The target is a rhodanese-like domain-containing protein from Marinigracilibium pacificum.

Target sequence: MGIFSSNAQSEVQSTSFNFLLKTMLEHSVEEINADEALRRPDALFLDTRTFDEFAVSHIPASNWVGYEEFELEKLEDVNKETTIIVYCSIGYRSEKITEKLVEAGFTNVYNLYGGIFEWVNRSYPIVDSYGNPTEQIHAYNRKWGVWLSRGEKIYQ

Starting minibinder: QEEESEEELEEEVIRAAREFFKNNPDAFENLIDGNFTKGDFFEFLRFLLGKYPKDSPLFKYIFLIFFILYGDEDSDDEEFLELFKLLQ

Computed backbone of the complex, before any changes:
């Protein structure tokens, strides 16, 4: 029935965006919705997008770790029980990074379902590289940009 | 039908989509890269037509998804018109 999609755990506002995510992701790791992530101010947010995407804007206080640039050594001083929320644009790249964290023994890690796109679609705050509020969001390209319903889309 | 029937339909289409992409890794790579073409979509549609009768309610959702993905590009696209005719 709907039990494997769960329900309250994996949800974005757009039905078509949800269809994409349900199809595209392996759901191999714990997922967290944007509204719950907003309520976890103690979580360590890891941004797995490119630095250019991060520099346009990111979730406040995020740590940029990249996807191709990611190395577990960047987290060697982080307690294995730390709440970590990993994100990218929609959740694909960050799912792969979250899998690596689970394999490395991190026990409280989540993939942000719908990524920063859903965060922005819900009108949650994002900041530029100086920490100032912004409406700008790197949309990658026109095809990915269709999943972003708010913000000033930057395609570069 | 009822609301549960629609949810069951969505789940079945998701399973079929996942099956398609497992068997078509180049199409999946295009999806990931944001380069899922109209041709890729048509191949997916052809796959679904091999599994479901064309009067299945799932095809109205497929048409909607196509429109969301490609509707602002070309309203006159021959592939779009072919899709529309197929679902008539």
């Amino acid at each position: 029935m709907g039990i494997f999609s769960s329900n309250a755990q994996s949800e974005v506002q757009s039905t078509s965006f949800n269809f994409l995510l349900k199809t595209m992701l392996e759901h191999s790791v714990e997922e967290i919705n944007a509204d719950e992530a907003l309520r976890r101010p103690d979580a360590l947010f890891l941004d797995t997008r490119t630095f250019d995407e991060f520099a346009v804007s990111h979730i406040p206080a995020s740590n940029w770790v990249g996807y191709e640039e990611f190395e577990l050594e960047k987290l060697e001083d982080v307690n294995k029980e730390t709440t970590i929320i990993v994100y990218c644009s929609i959740g694909y790249r960050s799912e792969k990074i979250t899998e690596k964290l689970v394999e490395a023994g991190f026990t409280n890690v989540y993939n942000l379902y719908g990524g920063i796109f859903e965060w922005v679609n819900r009108s949650y705050p994002i900041v530029d590289s100086y920490g100032n509020p912004t409406e700008q969001i790197h949309a990658y390209n026109r095809k990915w940009g269709v999943w972003l319903s708010r913000g000033e889309k930057i395609y570069q | 039908q009822e609301e549960e029937s629609e949810e069951e339909l969505e789940e079945e289409v998701i399973r079929a989509a996942r099956e398609f992409f497992k068997n078509n890794p180049d199409a999946f790579e295009n999806l990931i890269d944001g380069n899922f073409t109209k041709g890729d979509f048509f191949e997916f549609l052809r796959f679904l037509l091999g599994k479901y009768p064309k009067d299945s309610p799932l095809f109205k959702y497929i048409f909607l998804i196509f429109f969301i993905l490609y509707g602002d590009e070309d309203s006159d696209d021959e592939e779009f018109l072919e899709l529309f005719k197929l679902l008539q």

All structures and outcomes here come from computational predictions, and none has been measured.

Q: What happens when the starting binder has glycine in place of Val13, valine in place of Ile32 and phenylalanine in place of Tyr61?

A: Predicted affinity increases, and this variant becomes the current lead. Tyr61 had no stable contact, whereas Phe61 lies against target Thr15, Ser16 and Phe19, perhaps fitting better without the hydroxyl. Val32 keeps isoleucine's contacts with target Met24, Tyr92 and Trp144, while Gly13 gives up most of the packing on target Phe19. No single substitution can be credited.

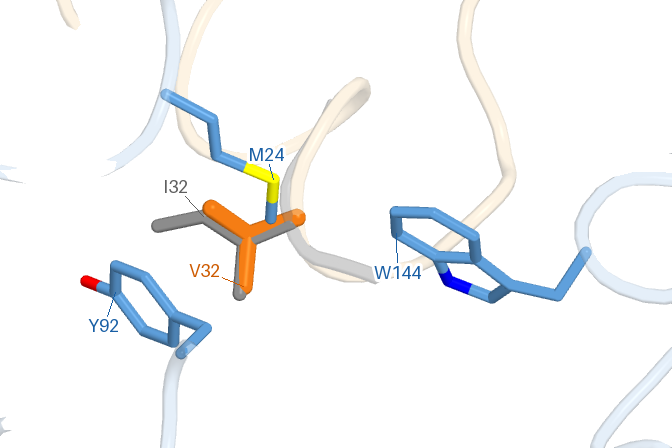
Valine (orange) in place of Ile32 (gray), with target Met24, Tyr92 and Trp144 in blue. Throughout, dashed lines are the polar contacts of just the one model drawn; the text goes by what most predictions agree on, which may be fewer bonds.

Q: How does the current lead fare with valine in place of Ile14 and alanine in place of Phe67?

A: Predicted binding is stronger, and both substitutions are kept. Val14 rests on target Phe19 and Lys22 as isoleucine did, and binder position 67 has no lasting contact before or after. The contacts do not explain the gain.

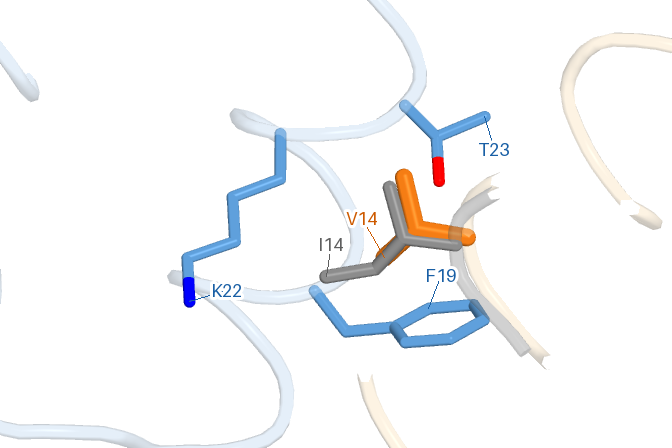
Valine in place of Ile14, with target Phe19, Lys22 and Thr23.

Q: What about valine in place of Gly13, methionine in place of Leu31 and phenylalanine in place of Ile68?

A: The combination is predicted to be strongly deleterious, so the current lead stays. Leu31 touched target Leu20, and Ile68 touched target Trp147. The variant cannot be placed reliably on the target, so there are no new contacts to compare. Crowding by bulkier side chains is one possibility.

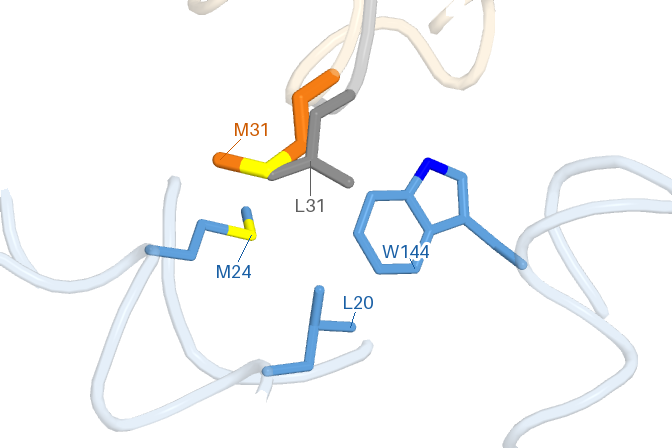
Methionine in place of Leu31, with target Leu20, Met24 and Trp144.

Q: What follows from phenylalanine in place of Leu31 and glutamate in place of Phe61?

A: Predicted affinity decreases, and the variant is dropped. Phe31 keeps leucine's contact with target Leu20 and reaches target Met24, although binder Phe28 loses that residue. Glu61 gives up the packing on target Thr15. A charge may suit this position less well than a nonpolar ring.

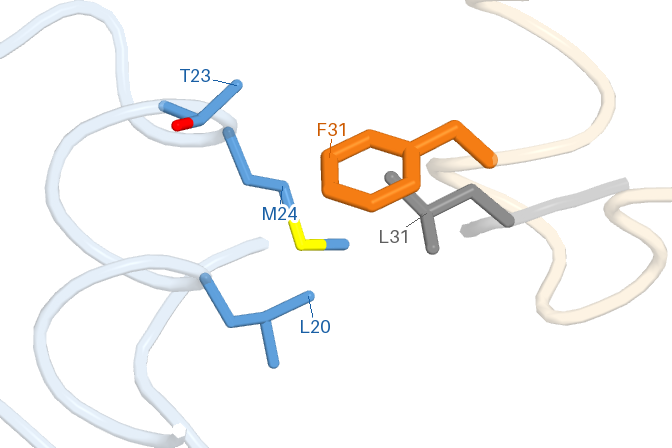
Phenylalanine in place of Leu31, with target Leu20, Thr23 and Met24.

Q: How does the binder respond to methionine in place of Leu69, phenylalanine in place of Tyr70 and arginine in place of Gly71?

A: The modelled interaction gets stronger, and all three are carried forward. Positions 69 and 70 still meet target Trp147 and Lys143 respectively, and Arg71 has no steady partner. The benefit may be indirect: binder Arg18 gains a salt bridge to target Glu26, binder Phe36 a backbone hydrogen bond to target Lys143, and binder Ile62 a contact with target Phe19.

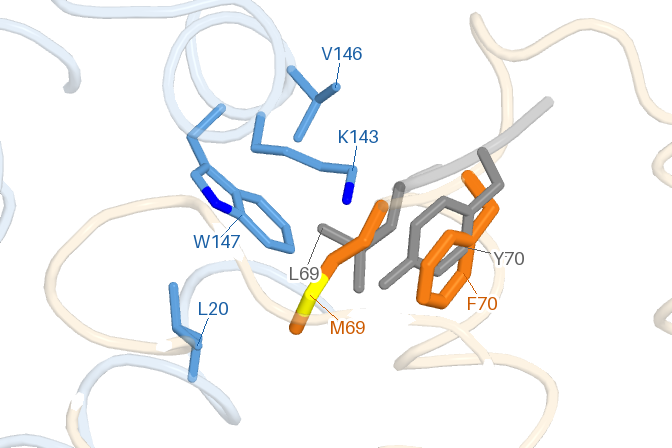
Methionine in place of Leu69 and phenylalanine in place of Tyr70, with target Leu20, Lys143, Val146 and Trp147.

Q: What is the effect of phenylalanine in place of Leu31 with serine in place of Ile65?

A: Predicted affinity increases, making this the current lead. Phe31 retains target Leu20 and Met24 and adds packing and a backbone hydrogen bond to target Trp144. Ser65 keeps isoleucine's neighbours, target Ser16 and Phe19, and hydrogen-bonds to the former. Binder Phe66 also gains target Leu20. The earlier loss with Phe31 may therefore have reflected Glu61 or the different surrounding sequence.

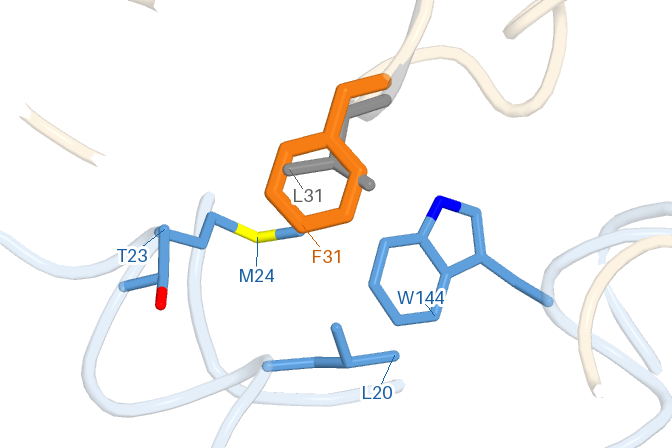
Phenylalanine in place of Leu31, with target Leu20, Thr23, Met24 and Trp144.

Q: What comes of leucine in place of Glu10, methionine in place of Phe36 and alanine in place of Ile68?

A: The set is predicted to be neutral and is not kept. Leu10 still lies on target Phe19 and Lys22 but cannot form the salt bridge to the lysine. Met36 preserves the backbone bond to target Lys143, and Ala68 keeps target Trp147 while losing Val146. A new hydrogen bond from binder Glu6 to target Thr15 may offset the losses.

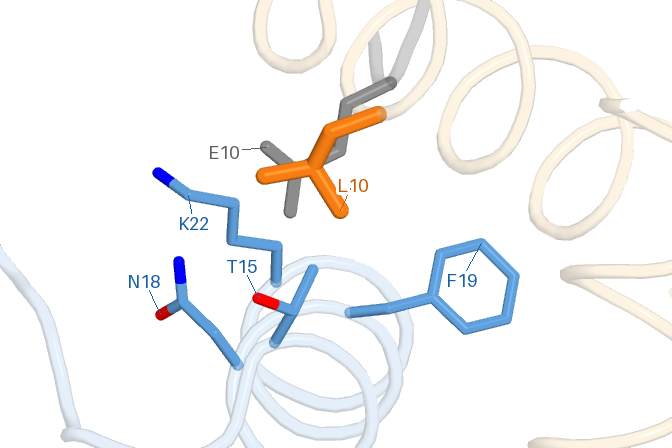
Leucine in place of Glu10, with target Thr15, Asn18, Phe19 and Lys22.

Q: How does a variant fare with glutamine in place of Val32, glycine in place of Ile62 and phenylalanine in place of Arg71?

A: Predicted binding is much weaker, and the current lead stands. Polar Gln32 keeps target Tyr92 but loses Met24 and the backbone bond to Trp144. Gly62 no longer reaches target Phe19, and Phe71 cannot make arginine's hydrogen bond to the backbone of target Val146. Stripping contacts from several sites at once plausibly explains the size of the loss.

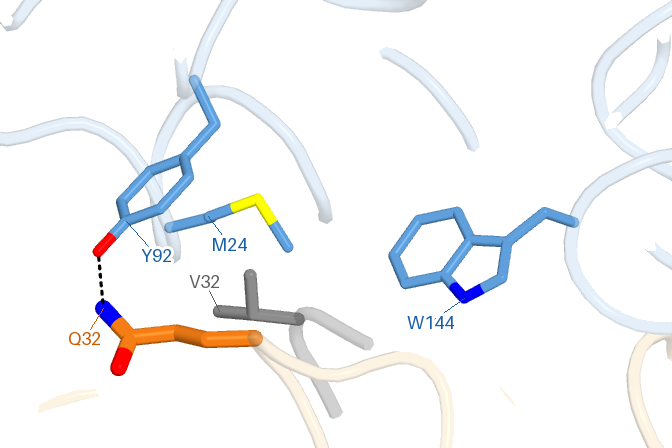
Glutamine in place of Val32, with target Met24, Tyr92 and Trp144.

Q: What happens with alanine in place of Gly13, isoleucine in place of Phe31 and glutamate in place of Gly34?

A: Predicted affinity decreases sharply, and none is retained. Ala13 sits more fully on target Phe19, but Ile31 loses target Leu20. Gly34 only grazed target Asn141, Lys143 and Trp144; Glu34 presses on that asparagine, and binder Asp33 loses its backbone bond to it. This loop may have little room for a side chain.

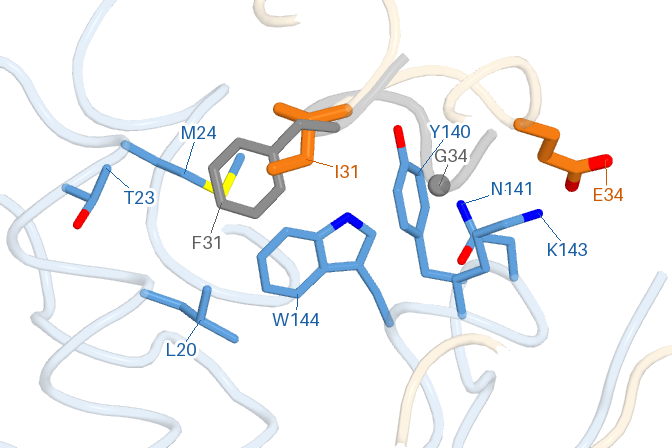
Isoleucine in place of Phe31 and glutamate in place of Gly34, with target Leu20, Met24, Asn141 and Trp144 among the residues drawn.

Q: What results from tyrosine in place of Glu2 and glutamate in place of Asp72?

A: Predicted binding is essentially unchanged, and the current lead remains. Position 2 has no steady contact either way. Where Asp72 skimmed the surface, the longer Glu72 packs against target Val146, pairs with target Lys153 and hydrogen-bonds to target Tyr155. Binder Arg18 loses its hold on target Thr23, which may cancel those gains.

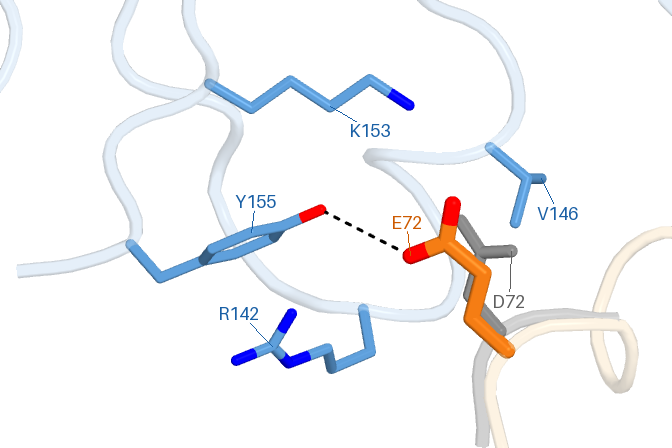
Glutamate in place of Asp72, with target Arg142, Val146, Lys153 and Tyr155.

Q: What about threonine in place of Asn35, leucine in place of Phe66 and serine in place of Asp72?

A: The modelled interaction gets weaker, so the variant is set aside. Phe66 spanned target Phe19 and Leu20, but the smaller Leu66 reaches only the latter. Ser72 loses aspartate's faint contacts, and position 35 remains without a partner. Thinner coverage of target Phe19 is a plausible cause.

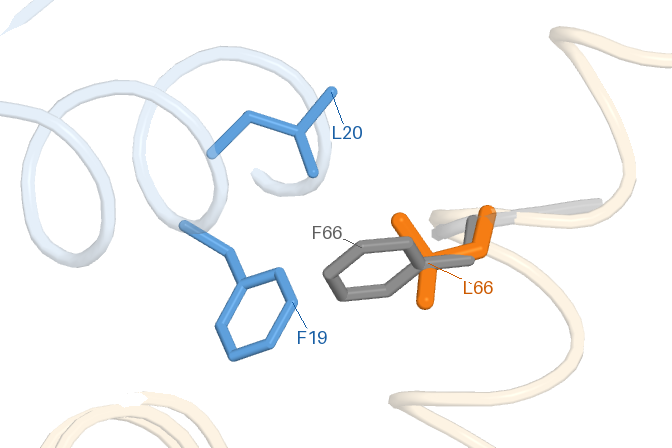
Leucine in place of Phe66, with target Phe19 and Leu20.

Q: How does the binder respond to glutamate in place of Phe31 and valine in place of Gly34?

A: The pair is predicted to be highly deleterious and is discarded. The binder shifts, with Glu31 leaving target Leu20, Met24 and Trp144 and merely brushing target Tyr67. Val34 now lies on target Met24, Tyr92 and Trp144, and binder Asp33 loses its bond to target Asn141. Burying a carboxylate in a nonpolar patch is costly, which may drive the rearrangement.

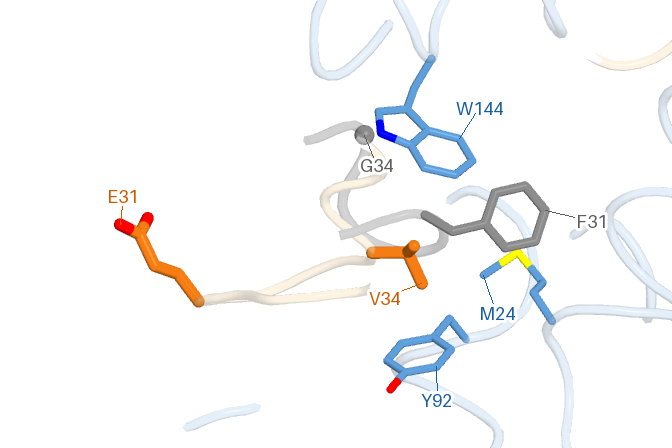
Glutamate in place of Phe31 and valine in place of Gly34, with the old binder overlaid on the new pose beside target Met24, Tyr92 and Trp144.

Q: What follows from leucine in place of Phe31, valine in place of Phe36 and asparagine in place of Asp72?

A: Predicted binding is weaker, leaving the current lead as it is. Leu31 holds target Leu20 and Met24 but loses Trp144, suggesting that the ring helps bridge these regions. Val36 keeps the backbone bond to target Lys143, and Asn72 stays peripheral. Binder Ser65 also loses its bond to target Ser16, and binder Phe66 parts from target Leu20.

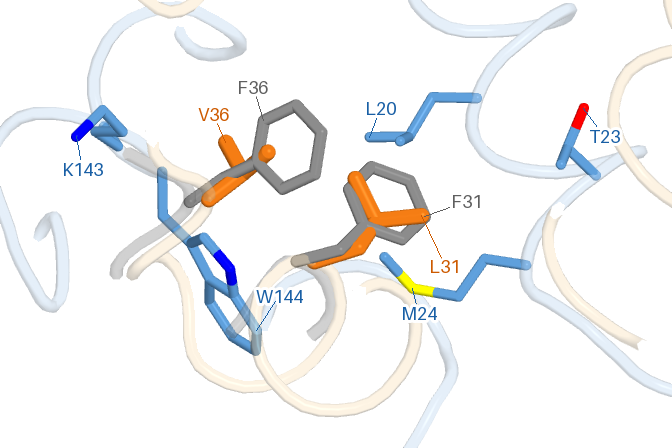
Leucine in place of Phe31 and valine in place of Phe36, with target Leu20, Thr23, Met24, Lys143 and Trp144.

Q: What is the effect of proline in place of Gly13, serine in place of Phe36 and asparagine in place of Phe70?

A: Predicted affinity decreases greatly, and the variant is dropped. Phe36 and Phe70 both engaged target Lys143, but now no dependable binding arrangement emerges. Proline lacks the amide hydrogen that a helix needs and may distort the binder's first helix near target Phe19, though its effect is not isolated.

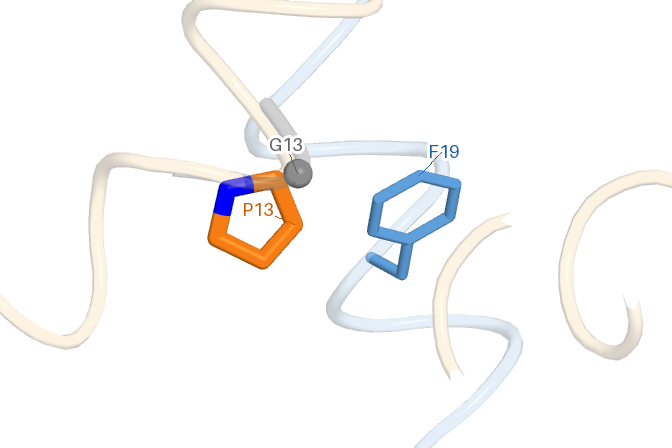
Proline in place of Gly13, with target Phe19.

Q: What comes of phenylalanine in place of Glu10, methionine in place of Phe31 and tyrosine in place of Ser65?

A: The substitutions are together predicted to be deleterious and are not adopted. Both new rings reach target Thr15, but Phe10 forfeits the salt bridge to target Lys22 and Tyr65 the hydrogen bond to target Ser16. Met31 keeps only target Leu20, losing Met24 and Trp144. The added packing apparently does not repay these losses.

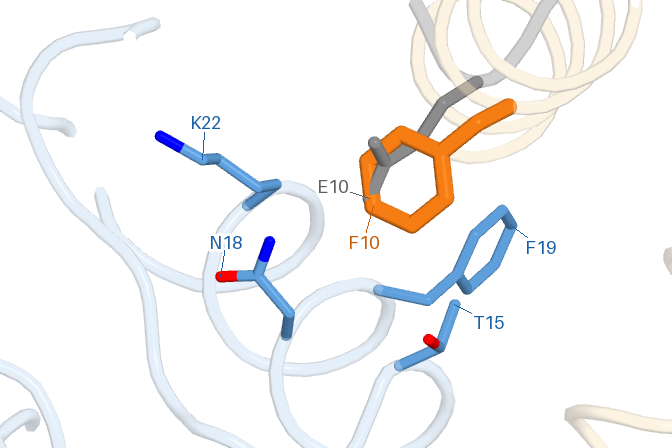
Phenylalanine in place of Glu10, with target Thr15, Asn18, Phe19 and Lys22.

Q: How does a variant fare with leucine in place of Phe61, tyrosine in place of Phe70 and proline in place of Asp72?

A: The modelled interaction gets far weaker, and the current lead stays. Leu61 keeps target Phe19 but loses Thr15. Target Lys143 is scarcely touched by Tyr70 and loses its bonds to binder Phe36 and Glu73. Since Tyr70 packed against this lysine in earlier designs, a loop reshaped by Pro72 may be responsible.

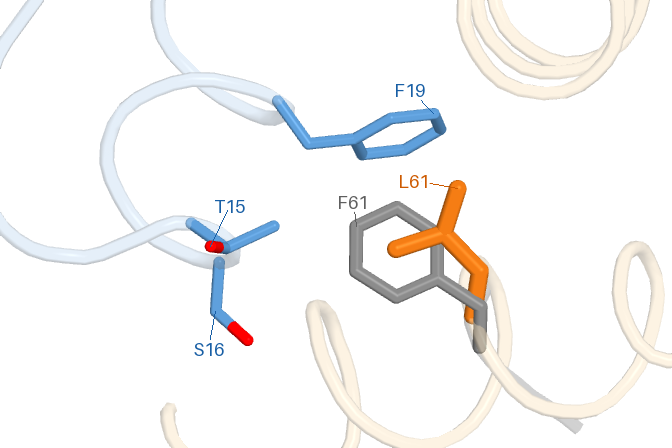
Leucine in place of Phe61, with target Thr15, Ser16 and Phe19.

Q: What happens with isoleucine in place of Asp33, histidine in place of Phe61 and arginine in place of Phe66?

A: Predicted binding is far weaker, and nothing is carried forward. Asp33 bonded through its backbone to target Asn141, and both phenylalanines covered target Phe19. More polar replacements probably suit that ring poorly, but the modelled complex is too uncertain to show this.

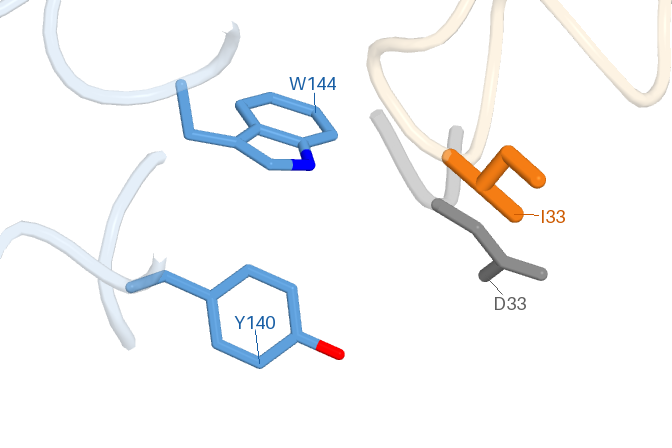
Isoleucine in place of Asp33, with target Tyr140 and Trp144.

Q: What results from serine in place of Ala17, alanine in place of Asn35 and alanine in place of Ile68?

A: The combination is predicted to be beneficial and becomes the current lead. Ser17 meets target Thr23 as alanine did, Ala35 gains a glancing contact with target Lys143, and Ala68 keeps target Trp147 but loses Val146. These contacts do not readily explain the gain, and Ala68 also appeared in a neutral variant.

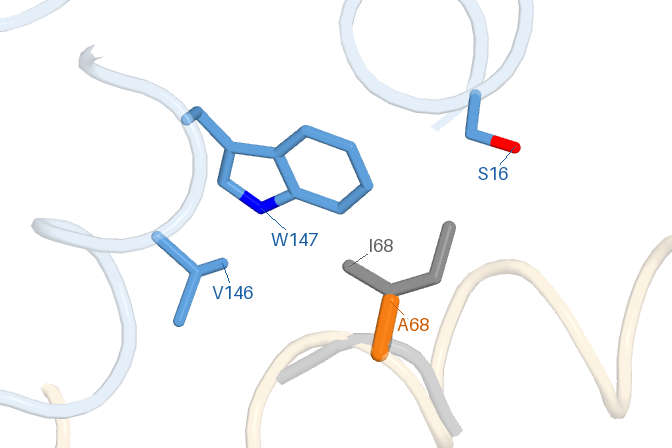
Alanine in place of Ile68, with target Ser16, Val146 and Trp147.

This last variant is the best overall, with predicted binding far stronger than that of the starting design.

Final sequence: QEEESEEELEEEGVRASREFFKNNPDAFENFVDGAFTKGDFFEFLRFLLGKYPKDSPLFKFIFLSFAAMFRDEDSDDEEFLELFKLLQ

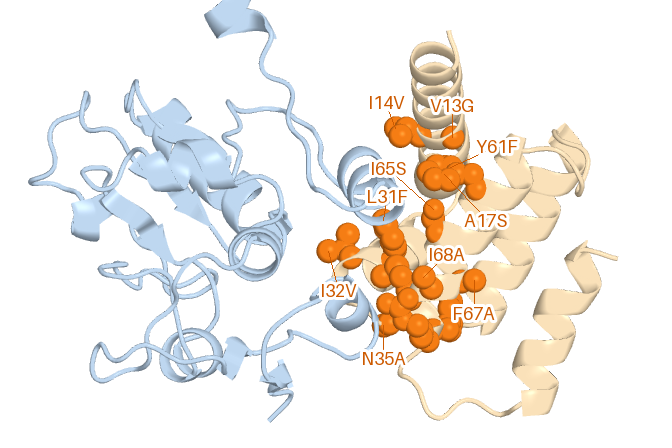
The final complex, with the target pale blue, the binder pale orange and side chains that differ from the start as orange spheres.

The predictions favor a nonpolar cover for target Phe19, Leu20 and Met24, supplied by binder Val14, Phe28, Phe31, Val32, Phe61, Ile62 and Phe66. Phenylalanine is favored at binder positions 61 and 66, and at 31, where it also reaches target Trp144. Nonpolar Met69 and Phe70 on the binder extend the packing to target Lys143, and alanine suffices at binder position 68 beside target Trp147.

Around this core, the predictions favor matched polar partners: binder Glu10 with target Lys22, a small hydroxyl side chain at binder position 65 with target Ser16, and acidic binder residues 72 and 73 with target Lys153 and Lys143. Binder Arg18 and Arg71 bond to the target's backbone, while the binder's own backbone at positions 31 to 33 and 36 engages target Trp144, Asn141 and Lys143.

The predictions disfavor charged or polar residues at binder positions 31, 32, 61 and 66, a side chain at 34, glycine at 62, and proline at 13 or 72. Because every variant combines substitutions, each of these preferences remains an inference.